# Minibinder substitutions against a nuclear transport factor 2 family protein

Target, a nuclear transport factor 2 family protein: MTKAEAYVDAWRLGYKGDFFLVDQIYHVDYKSFDYRTGIEANLEDDKVITSTLNAVMTIGHFQIIYESEEFLCIECFVKRNYTEISGSEPDYAVRITAVHYQDGKIIAQKTSTNPLDFDPSEYFEWNWEDYE

Starting binder: DDRDELKEALEDVLGDDAEEIVDEFVDELDEADVDEDFVYKLAIVLRFFKKAQDNDAMDRDEIRIMLKAIIRKAQ

Backbone model:
């Protein structure tokens, strides 16, 4: 199992509130940083934020950019859907995460999020419903 | 209690003049009959929204819509 496969498997469950696999891949000293918000967080906060925001957000397809012994760069596409609340169209973004490993465990993640003006599932030919 | 802490967090994010809006969210939470675990999680989310707002990464209108959707799903 590659680092990318383990990461994706863990957060597919973690996004839905099942952190069994998440707890197996993170270093005890882990910290995250988000360049869009300037927020540094620990794993517990990341778990709560991710699993609570699934009410409005779908984490779509993951794409591996680069993987090595100590590093993973992975992107995922995110859809936010408020149509039932506001009648507005969904919006989309790409999240690029640089993941650093120490002793085979994730010790740091740094994330950049960029808005998209197109539906990436149409461009890359996959379906949001497979991830909802 | 966690409800008082949540109300303070809502006021902090939505602004000093948002008492009516905060009361609307509290009413929605009561209508949804959410448990203490949900209230605890929402308080964490509000803290992060406030940090994002302070860094100009989220605005008040975006936060209101996200909160409404989060609470509606709890129903």
């Amino acid at each position: 199992m590659t680092k990318a496969e383990a990461y994706v498997d863990a957060w597919r469950l973690g996004y839905k509130g099942d952190f069994f696999l998440v707890d197996q891949i993170y270093h005890v000293d882990y910290k995250s940083f988000d360049y869009r918000t300037g927020i540094e967080a620990n794993l517990e906060d990341d778990k709560v934020i991710t699993s609570t925001l699934n009410a409005v957000m779908t984490i779509g397809h993951f794409q591996i950019i680069y993987e090595s012994e100590e590093f993973l760069c992975i992107e995922c596409f995110v859809k936010r859907n408020y149509t039932e609340i506001s009648g507005s169209e969904p919006d989309y973004a790409v999240r690029i995460t640089a993941v650093h490993y120490q002793d085979g465990k994730i010790i740091a993640q740094k994330t950049s999020t960029n808005p998209l003006d197109f539906d990436p599932s149409e461009y890359f030919e996959w379906n949001w419903e497979d991830y909802e | 209690d966690d409800r008082d802490e949540l109300k303070e967090a809502l006021e902090d994010v939505l602004g000093d003049d948002a008492e009516e809006i905060v009361d609307e969210f509290v009413d929605e939470l009561d209508e949804a009959d959410v448990d203490e675990d949900f209230v605890y999680k929402l308080a964490i989310v509000l803290r992060f929204f406030k940090k994002a707002q302070d860094n100009d990464a989220m605005d008040r209108d975006e936060i209101r819509i996200m909160l409404k959707a989060i609470i509606r799903k709890a129903q």

All structures, gains, losses and neutral effects described here were computed rather than measured.

## Trial 1: Asp33Gly, Lys41Arg, Lys68Ala, Arg72Ala

The starting binder was the current lead. Its Lys41 (helix 3) lay against target Val48, Lys68 and Arg72 (helix 4) rested on target Ile85, and loop residue Asp33 made no lasting contact.

The variant's predicted interaction lost strength against the lead. Arg41 added a hydrogen bond to target Thr52, but both alanines only grazed target Ile85. Losing the long side chains that covered this hydrophobic residue may have outweighed the new bond.

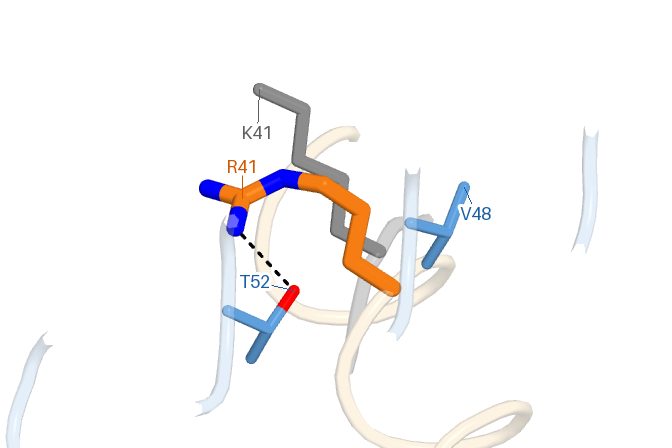
Lys41Arg beside target Val48 and Thr52, with the old side chain gray, the new one orange and target residues blue. Dashes in these pictures mark polar contacts in a single prediction; a bond that most other predictions lack is treated as absent in the text.

## Trial 2: Lys51His, Ile65Val, Lys73Tyr

Lys51 (helix 3) touched target Ile39, while in helix 4 Ile65 met target Tyr82 and Lys73 met target Ala55.

The mutant was expected to bind far less avidly than the current lead. No reliable complex emerged, so the cause was unclear, though valine would have offered the tyrosine ring less surface.

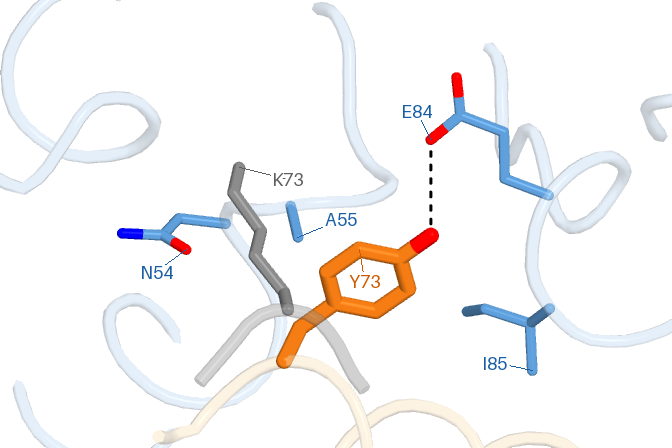
Lys73Tyr with target Asn54, Ala55, Glu84 and Ile85.

## Trial 3: Phe49Gln, Lys68Ala

Phe49 (helix 3) sat against target Leu53, and Lys68 against target Ile85.

With these substitutions, the modelled binder gripped the target worse. Ala68 still reached target Ile85, as Ile65 now did, and contact with target Val56 passed from Ala69 to Ile70. Gln49 only brushed target Leu53, suggesting that a polar amide was a poor replacement for the hydrophobic ring.

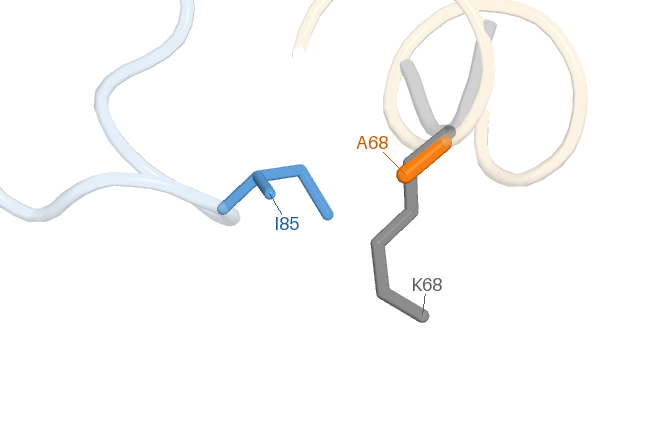
Lys68Ala next to target Ile85.

## Trial 4: Ile44Phe, Val45His, Lys51Gly, Arg72Trp

In helix 3, Ile44 contacted target Val48, Val45 target Ile49 and Thr52, and Lys51 target Ile39. Arg72 leaned on target Ile85.

The substitutions greatly loosened the predicted grip, leaving the binder's placement uncertain. The larger rings may have crowded the target helix, and glycine may have destabilized helix 3.

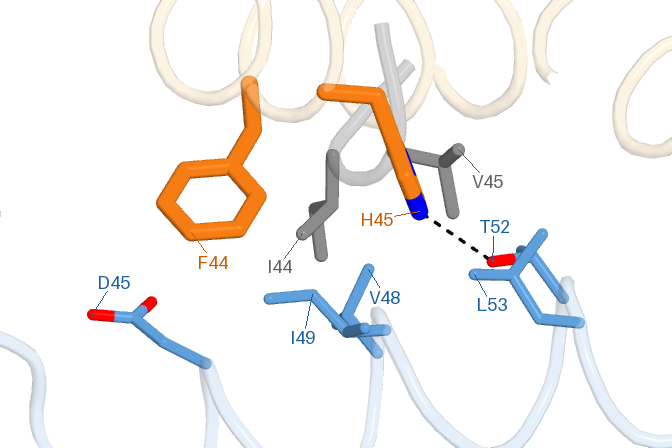
Val45His and Ile44Phe near target Val48, Ile49 and Thr52.

## Trial 5: Lys41Gln, Phe49Asp, Ala52Ser, Met66Phe

Lys41 and Phe49 covered target Val48 and Leu53, respectively. Ala52 (helix 3) adjoined target Thr37, and Met66 (helix 4) target Tyr82.

The computed interaction was far weaker than the current lead's, with no dependable binding mode. Placing a charged aspartate against a leucine was a plausible cause, consistent with the earlier glutamine at position 49.

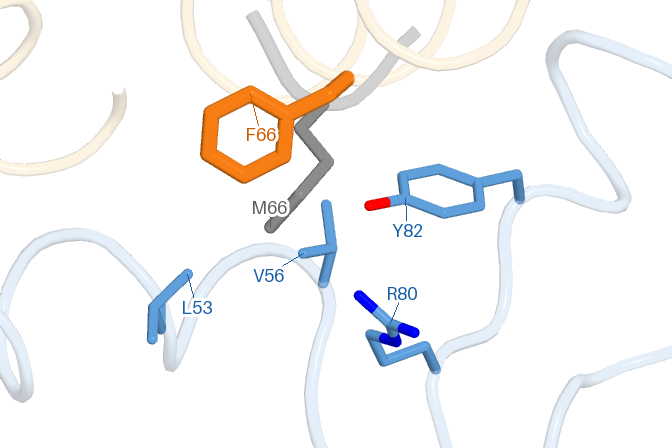
Met66Phe among target Leu53, Val56, Arg80 and Tyr82.

## Trial 6: Lys41Arg, Ile44Arg, Ala57Gly

Lys41 and Ile44 shared target Val48. Loop residue Ala57 nestled against target Arg36 and Thr37, and its backbone hydrogen-bonded to that arginine.

This mutant was predicted to bind less avidly than the current lead. Arg41 again bonded to target Thr52, and new salt bridges joined Arg44 to target Asp45 and Glu62 to target Arg36. Gly57 kept the backbone bond but lost the packing, while Asn55 switched its hydrogen bond from the backbone of target Thr37 to that of Arg36. The added polar contacts perhaps could not repay a looser loop.

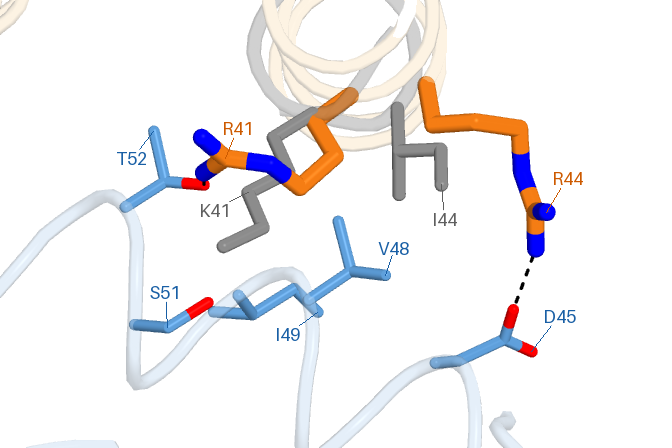
Ile44Arg and Lys41Arg facing target Asp45, Val48 and Thr52.

## Trial 7: Ala52Glu, Met66Lys, Arg72His

Ala52, Met66 and Arg72 lay against target Thr37, Tyr82 and Ile85, respectively.

With these changes, the binder was predicted to grip far worse and could not be placed with confidence. Glu52 and Lys66 probably brought charges into close packing sites, where shedding water is costly.

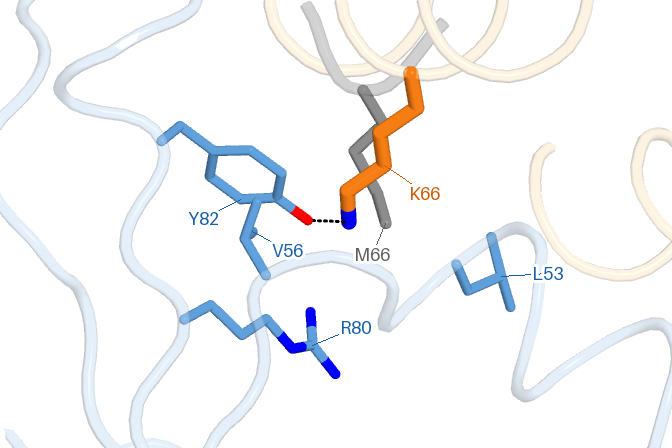
Met66Lys near target Leu53, Val56, Arg80 and Tyr82.

## Trial 8: Phe49Pro, Glu62Asp, Ile70Phe

Phe49 covered target Leu53. In helix 4, Glu62 formed a salt bridge with target Arg80, and Ile70 touched target Thr52 and Ala55.

The altered binder's modelled grip was much looser, and its orientation unresolved. Proline likely disrupted helix 3, and the shorter aspartate may have strained the salt bridge.

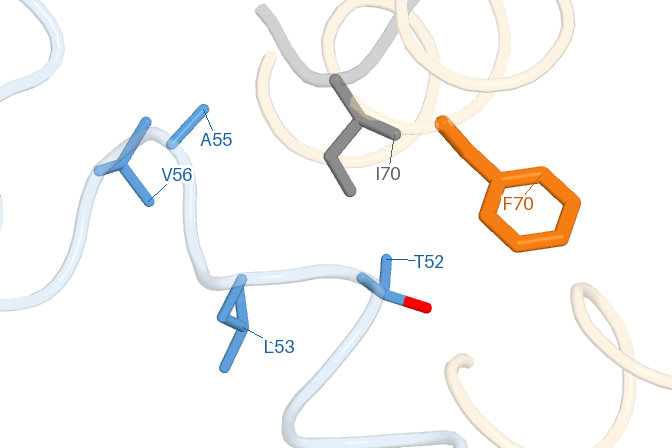
Ile70Phe beside target Thr52, Leu53, Ala55 and Val56.

## Trial 9: Arg47Tyr, Phe48His, Arg72Gly, Lys73Met

In helix 3, Arg47 made a salt bridge with target Asp45, and Phe48 contacted target Ile39, Ala41 and Ile49. Arg72 and Lys73 met target Ile85 and Ala55, respectively.

The predicted interaction lost much of its strength, and no trustworthy arrangement was found. Tyrosine could not supply the positive charge, and histidine was probably too small and polar for the patch beneath Phe48.

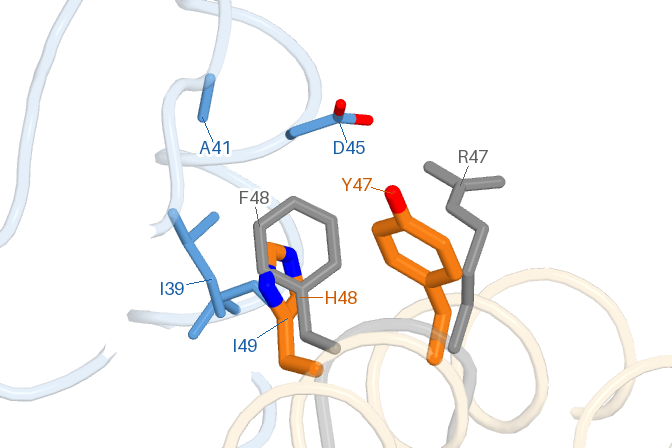
Phe48His and Arg47Tyr, laid onto the earlier design's pose, with target Ile39, Ala41, Asp45 and Ile49.

## Trial 10: Lys41Val, Phe48Lys, Ile65Trp

Lys41 touched target Val48, Phe48 occupied the patch around target Ile39 and Ile49, and Ile65 abutted target Tyr82.

The mutant was expected to bind much less avidly than the current lead. Its docking was uncertain, but a lysine charge between the target's isoleucines seemed a likely liability.

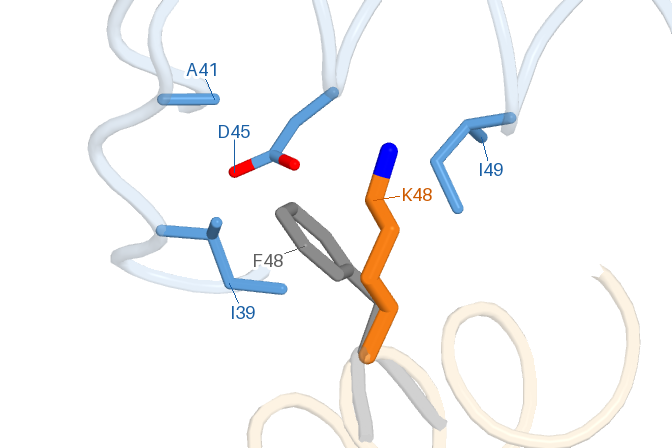
Phe48Lys, laid onto the earlier design's pose, with target Ile39, Ala41, Asp45 and Ile49.

## Trial 11: Ile44Pro, Val45Leu, Asn55Val, Ile70Leu

Ile44, Val45 and Ile70 lined the target helix bearing Val48, Ile49, Thr52 and Ala55. Asn55 (helix 3) hydrogen-bonded to the backbone of target Thr37.

So modified, the binder gripped far worse in the prediction, which gave no credible complex. Proline may have kinked helix 3, and valine's side chain could not replace asparagine's hydrogen bond.

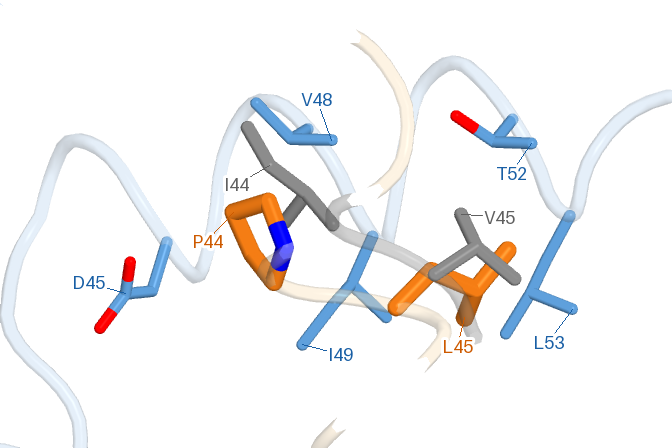
Val45Leu and Ile44Pro opposite target Val48, Ile49 and Thr52.

## Trial 12: Met58Tyr, Lys68Glu

Loop residue Met58 only skimmed target Arg36, while Lys68 rested on target Ile85.

These substitutions tightened the predicted grip, and the variant became the current lead. Tyr58 lightly touched target Arg36, Met57 and Arg80, Glu68 retained target Ile85, and Met66 took over target Val56 from Ala69. Tyrosine's broad ring may have suited the arginines, and glutamate may have steadied helix 4, but neither was tested alone.

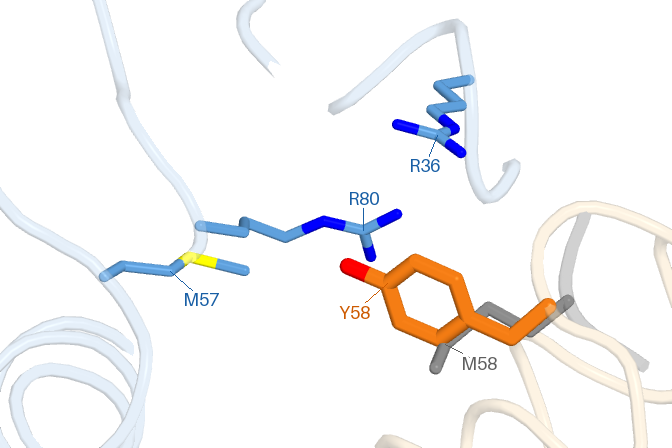
Met58Tyr with target Arg36, Met57 and Arg80.

## Trial 13: Phe48Gly, Glu68Lys, Ile70Leu

In the new lead, Phe48 contacted target Thr37, Ile39 and Ile49, Glu68 target Ile85, and Ile70 target Thr52.

The variant's computed interaction fell far below the lead's, without a well-defined complex. Lys68 had been tolerated in the starting binder, so the cavity left by removing the ring at 48 was a likelier cause.

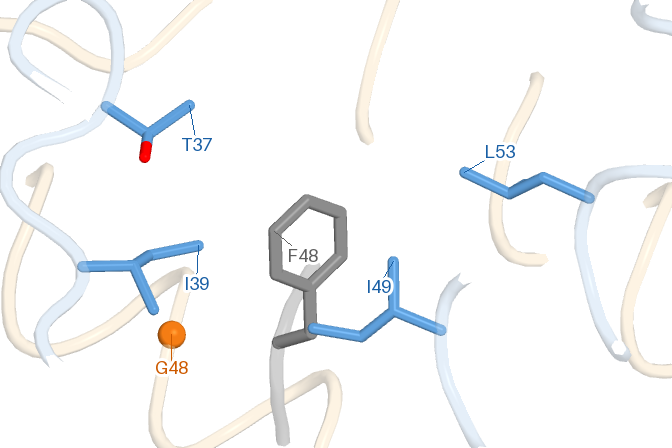
Phe48Gly amid target Thr37, Ile39, Ile49 and Leu53.

## Trial 14: Lys41Met, Tyr58Met, Ile65Lys

Lys41 met target Val48, Tyr58 grazed target Arg36, Met57 and Arg80, and Ile65 spanned target Tyr82 and Ile85.

This mutant was predicted to bind far less avidly than the current lead, and its position was unreliable. Met58 merely restored the starting residue, so suspicion fell mainly on the charge introduced at the hydrophobic position 65.

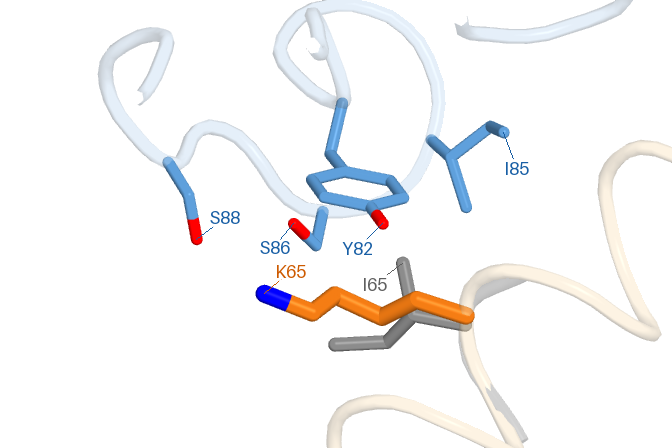
Ile65Lys near target Tyr82, Ile85, Ser86 and Ser88.

## Trial 15: Ala57Gly, Tyr58Arg, Glu68Arg

Ala57 held target Arg36 and Thr37, Tyr58 bordered target Arg36, Met57 and Arg80, and Glu68 touched target Ile85.

With these substitutions, the modelled grip was much worse and no convincing complex formed. The target's arginines may have repelled Arg58, while glycine again removed the methyl group at 57.

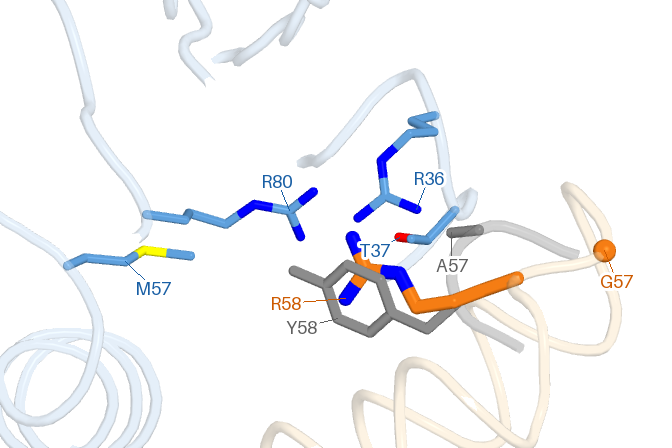
Tyr58Arg and Ala57Gly beside target Arg36, Thr37, Met57 and Arg80.

## Trial 16: Lys41Arg, Phe48Tyr, Gln53Arg

Lys41 lay on target Val48, and Phe48 on target Thr37, Ile39 and Ile49. Gln53 (helix 3) had no persistent target partner.

The changes tightened the computed grip, making this variant the current lead. Tyr48 preserved the ring's contacts, Arg41 added its hydrogen bond to target Thr52, and Arg53 stayed unengaged. Ile44 gained target Ile49 and Ile65 gained target Ser86, while Met66 lost target Tyr82. Arg41 had also appeared in weaker variants, so its bond perhaps paid off only when the surrounding packing survived.

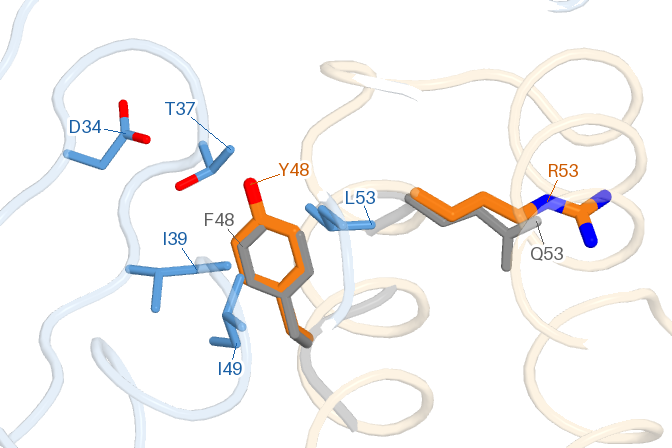
Phe48Tyr and Gln53Arg with target Asp34, Thr37, Ile39, Ile49 and Leu53.

## Trial 17: Glu11Arg, Ala43Ser

Neither Glu11 (helix 1) nor Ala43 (helix 3) made sustained contact with the target.

The predicted interaction kept about the strength of the current lead, which stayed in place. The new side chains also stayed clear of the target, probably explaining the neutral result. Elsewhere, Tyr58 settled on target Arg36 and Met66 on target Tyr82, while Ile44 released target Ile49 and Ile65 released target Ser86.

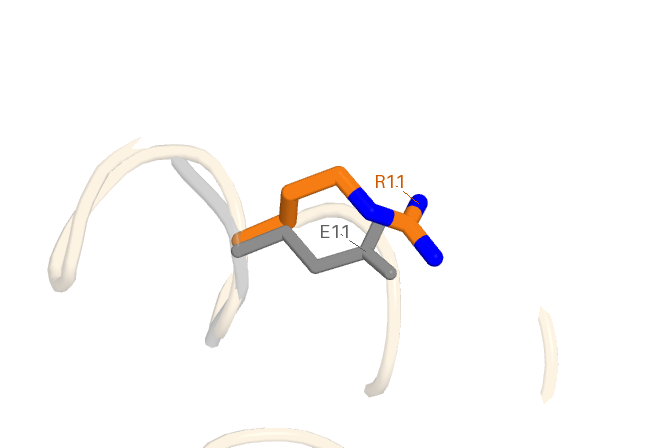
Glu11Arg, with no target residue close enough to be drawn.

## Trial 18: Asp4Glu, Ile21Thr, Ala43Ser, Ala69Gly

Asp4 (helix 1), Ile21 (helix 2) and Ala43 had no regular target partners. Ala69 (helix 4) just brushed target Ala55, Val56 and Ile85.

The mutant was expected to bind more avidly than the current lead and replaced it. The substituted positions gained no contacts, so the cause was unclear. Elsewhere, Arg72 hydrogen-bonded to the backbone of target Glu84, Tyr58 engaged target Arg36, and Met66 regained target Tyr82. Ile65 lost target Ser86, and Lys73 lost a hydrogen bond to target Asn54. Glycine may have let helix 4 settle slightly differently.

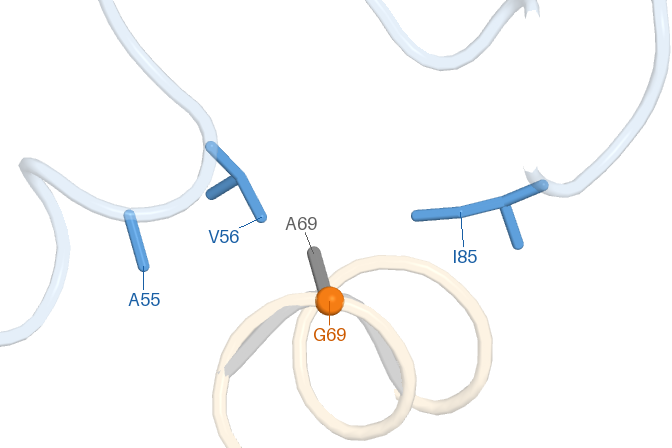
Ala69Gly near target Ala55, Val56 and Ile85.

## Final design

The trial 18 variant was the best overall, with a confidently modelled interface and far stronger predicted binding than the start. It carried Asp4Glu, Ile21Thr, Lys41Arg, Ala43Ser, Phe48Tyr, Gln53Arg, Met58Tyr, Lys68Glu and Ala69Gly.

Final sequence: DDREELKEALEDVLGDDAEETVDEFVDELDEADVDEDFVYRLSIVLRYFKKARDNDAYDRDEIRIMLEGIIRKAQ

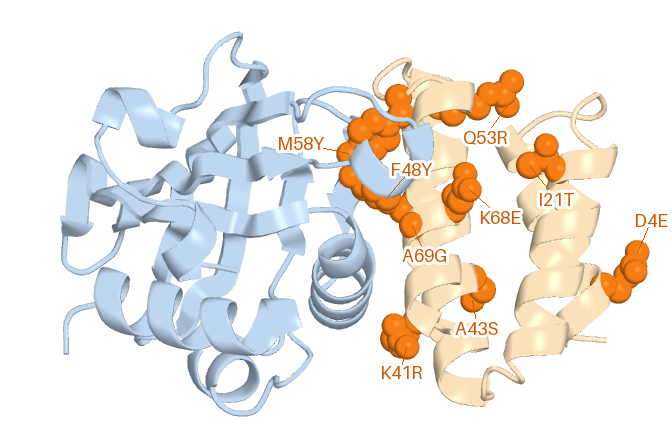
The whole final complex, with the target pale blue, the binder pale orange and side chains that differ from the start as orange spheres.

## What the predictions favored

Because substitutions always came in groups, these preferences were inferred. Along binder helix 3, the predictions favored phenylalanine or tyrosine at 48, over target Thr37, Ile39 and Ile49, and hydrophobic Ile44, Val45 and Phe49 against target Val48, Ile49, Thr52 and Leu53. Arg41 offered a hydrogen bond to target Thr52.

At target Arg36 and Thr37, they favored small alanines at binder positions 52 and 57, Asn55 for its hydrogen bond, and tyrosine at 58. In helix 4, they favored Glu62 opposite target Arg80, nonpolar Ile65, Met66 and Ile70 across target Thr52, Val56, Tyr82 and Ile85, and long side chains at 68 and 72 near target Glu84 and Ile85, with glutamate preferred at 68.

They disfavored proline in helix 3, glycine at 48 or 57, polar replacements at 49, positive charge at 58, and charges at the packing positions 48, 52, 65 and 66.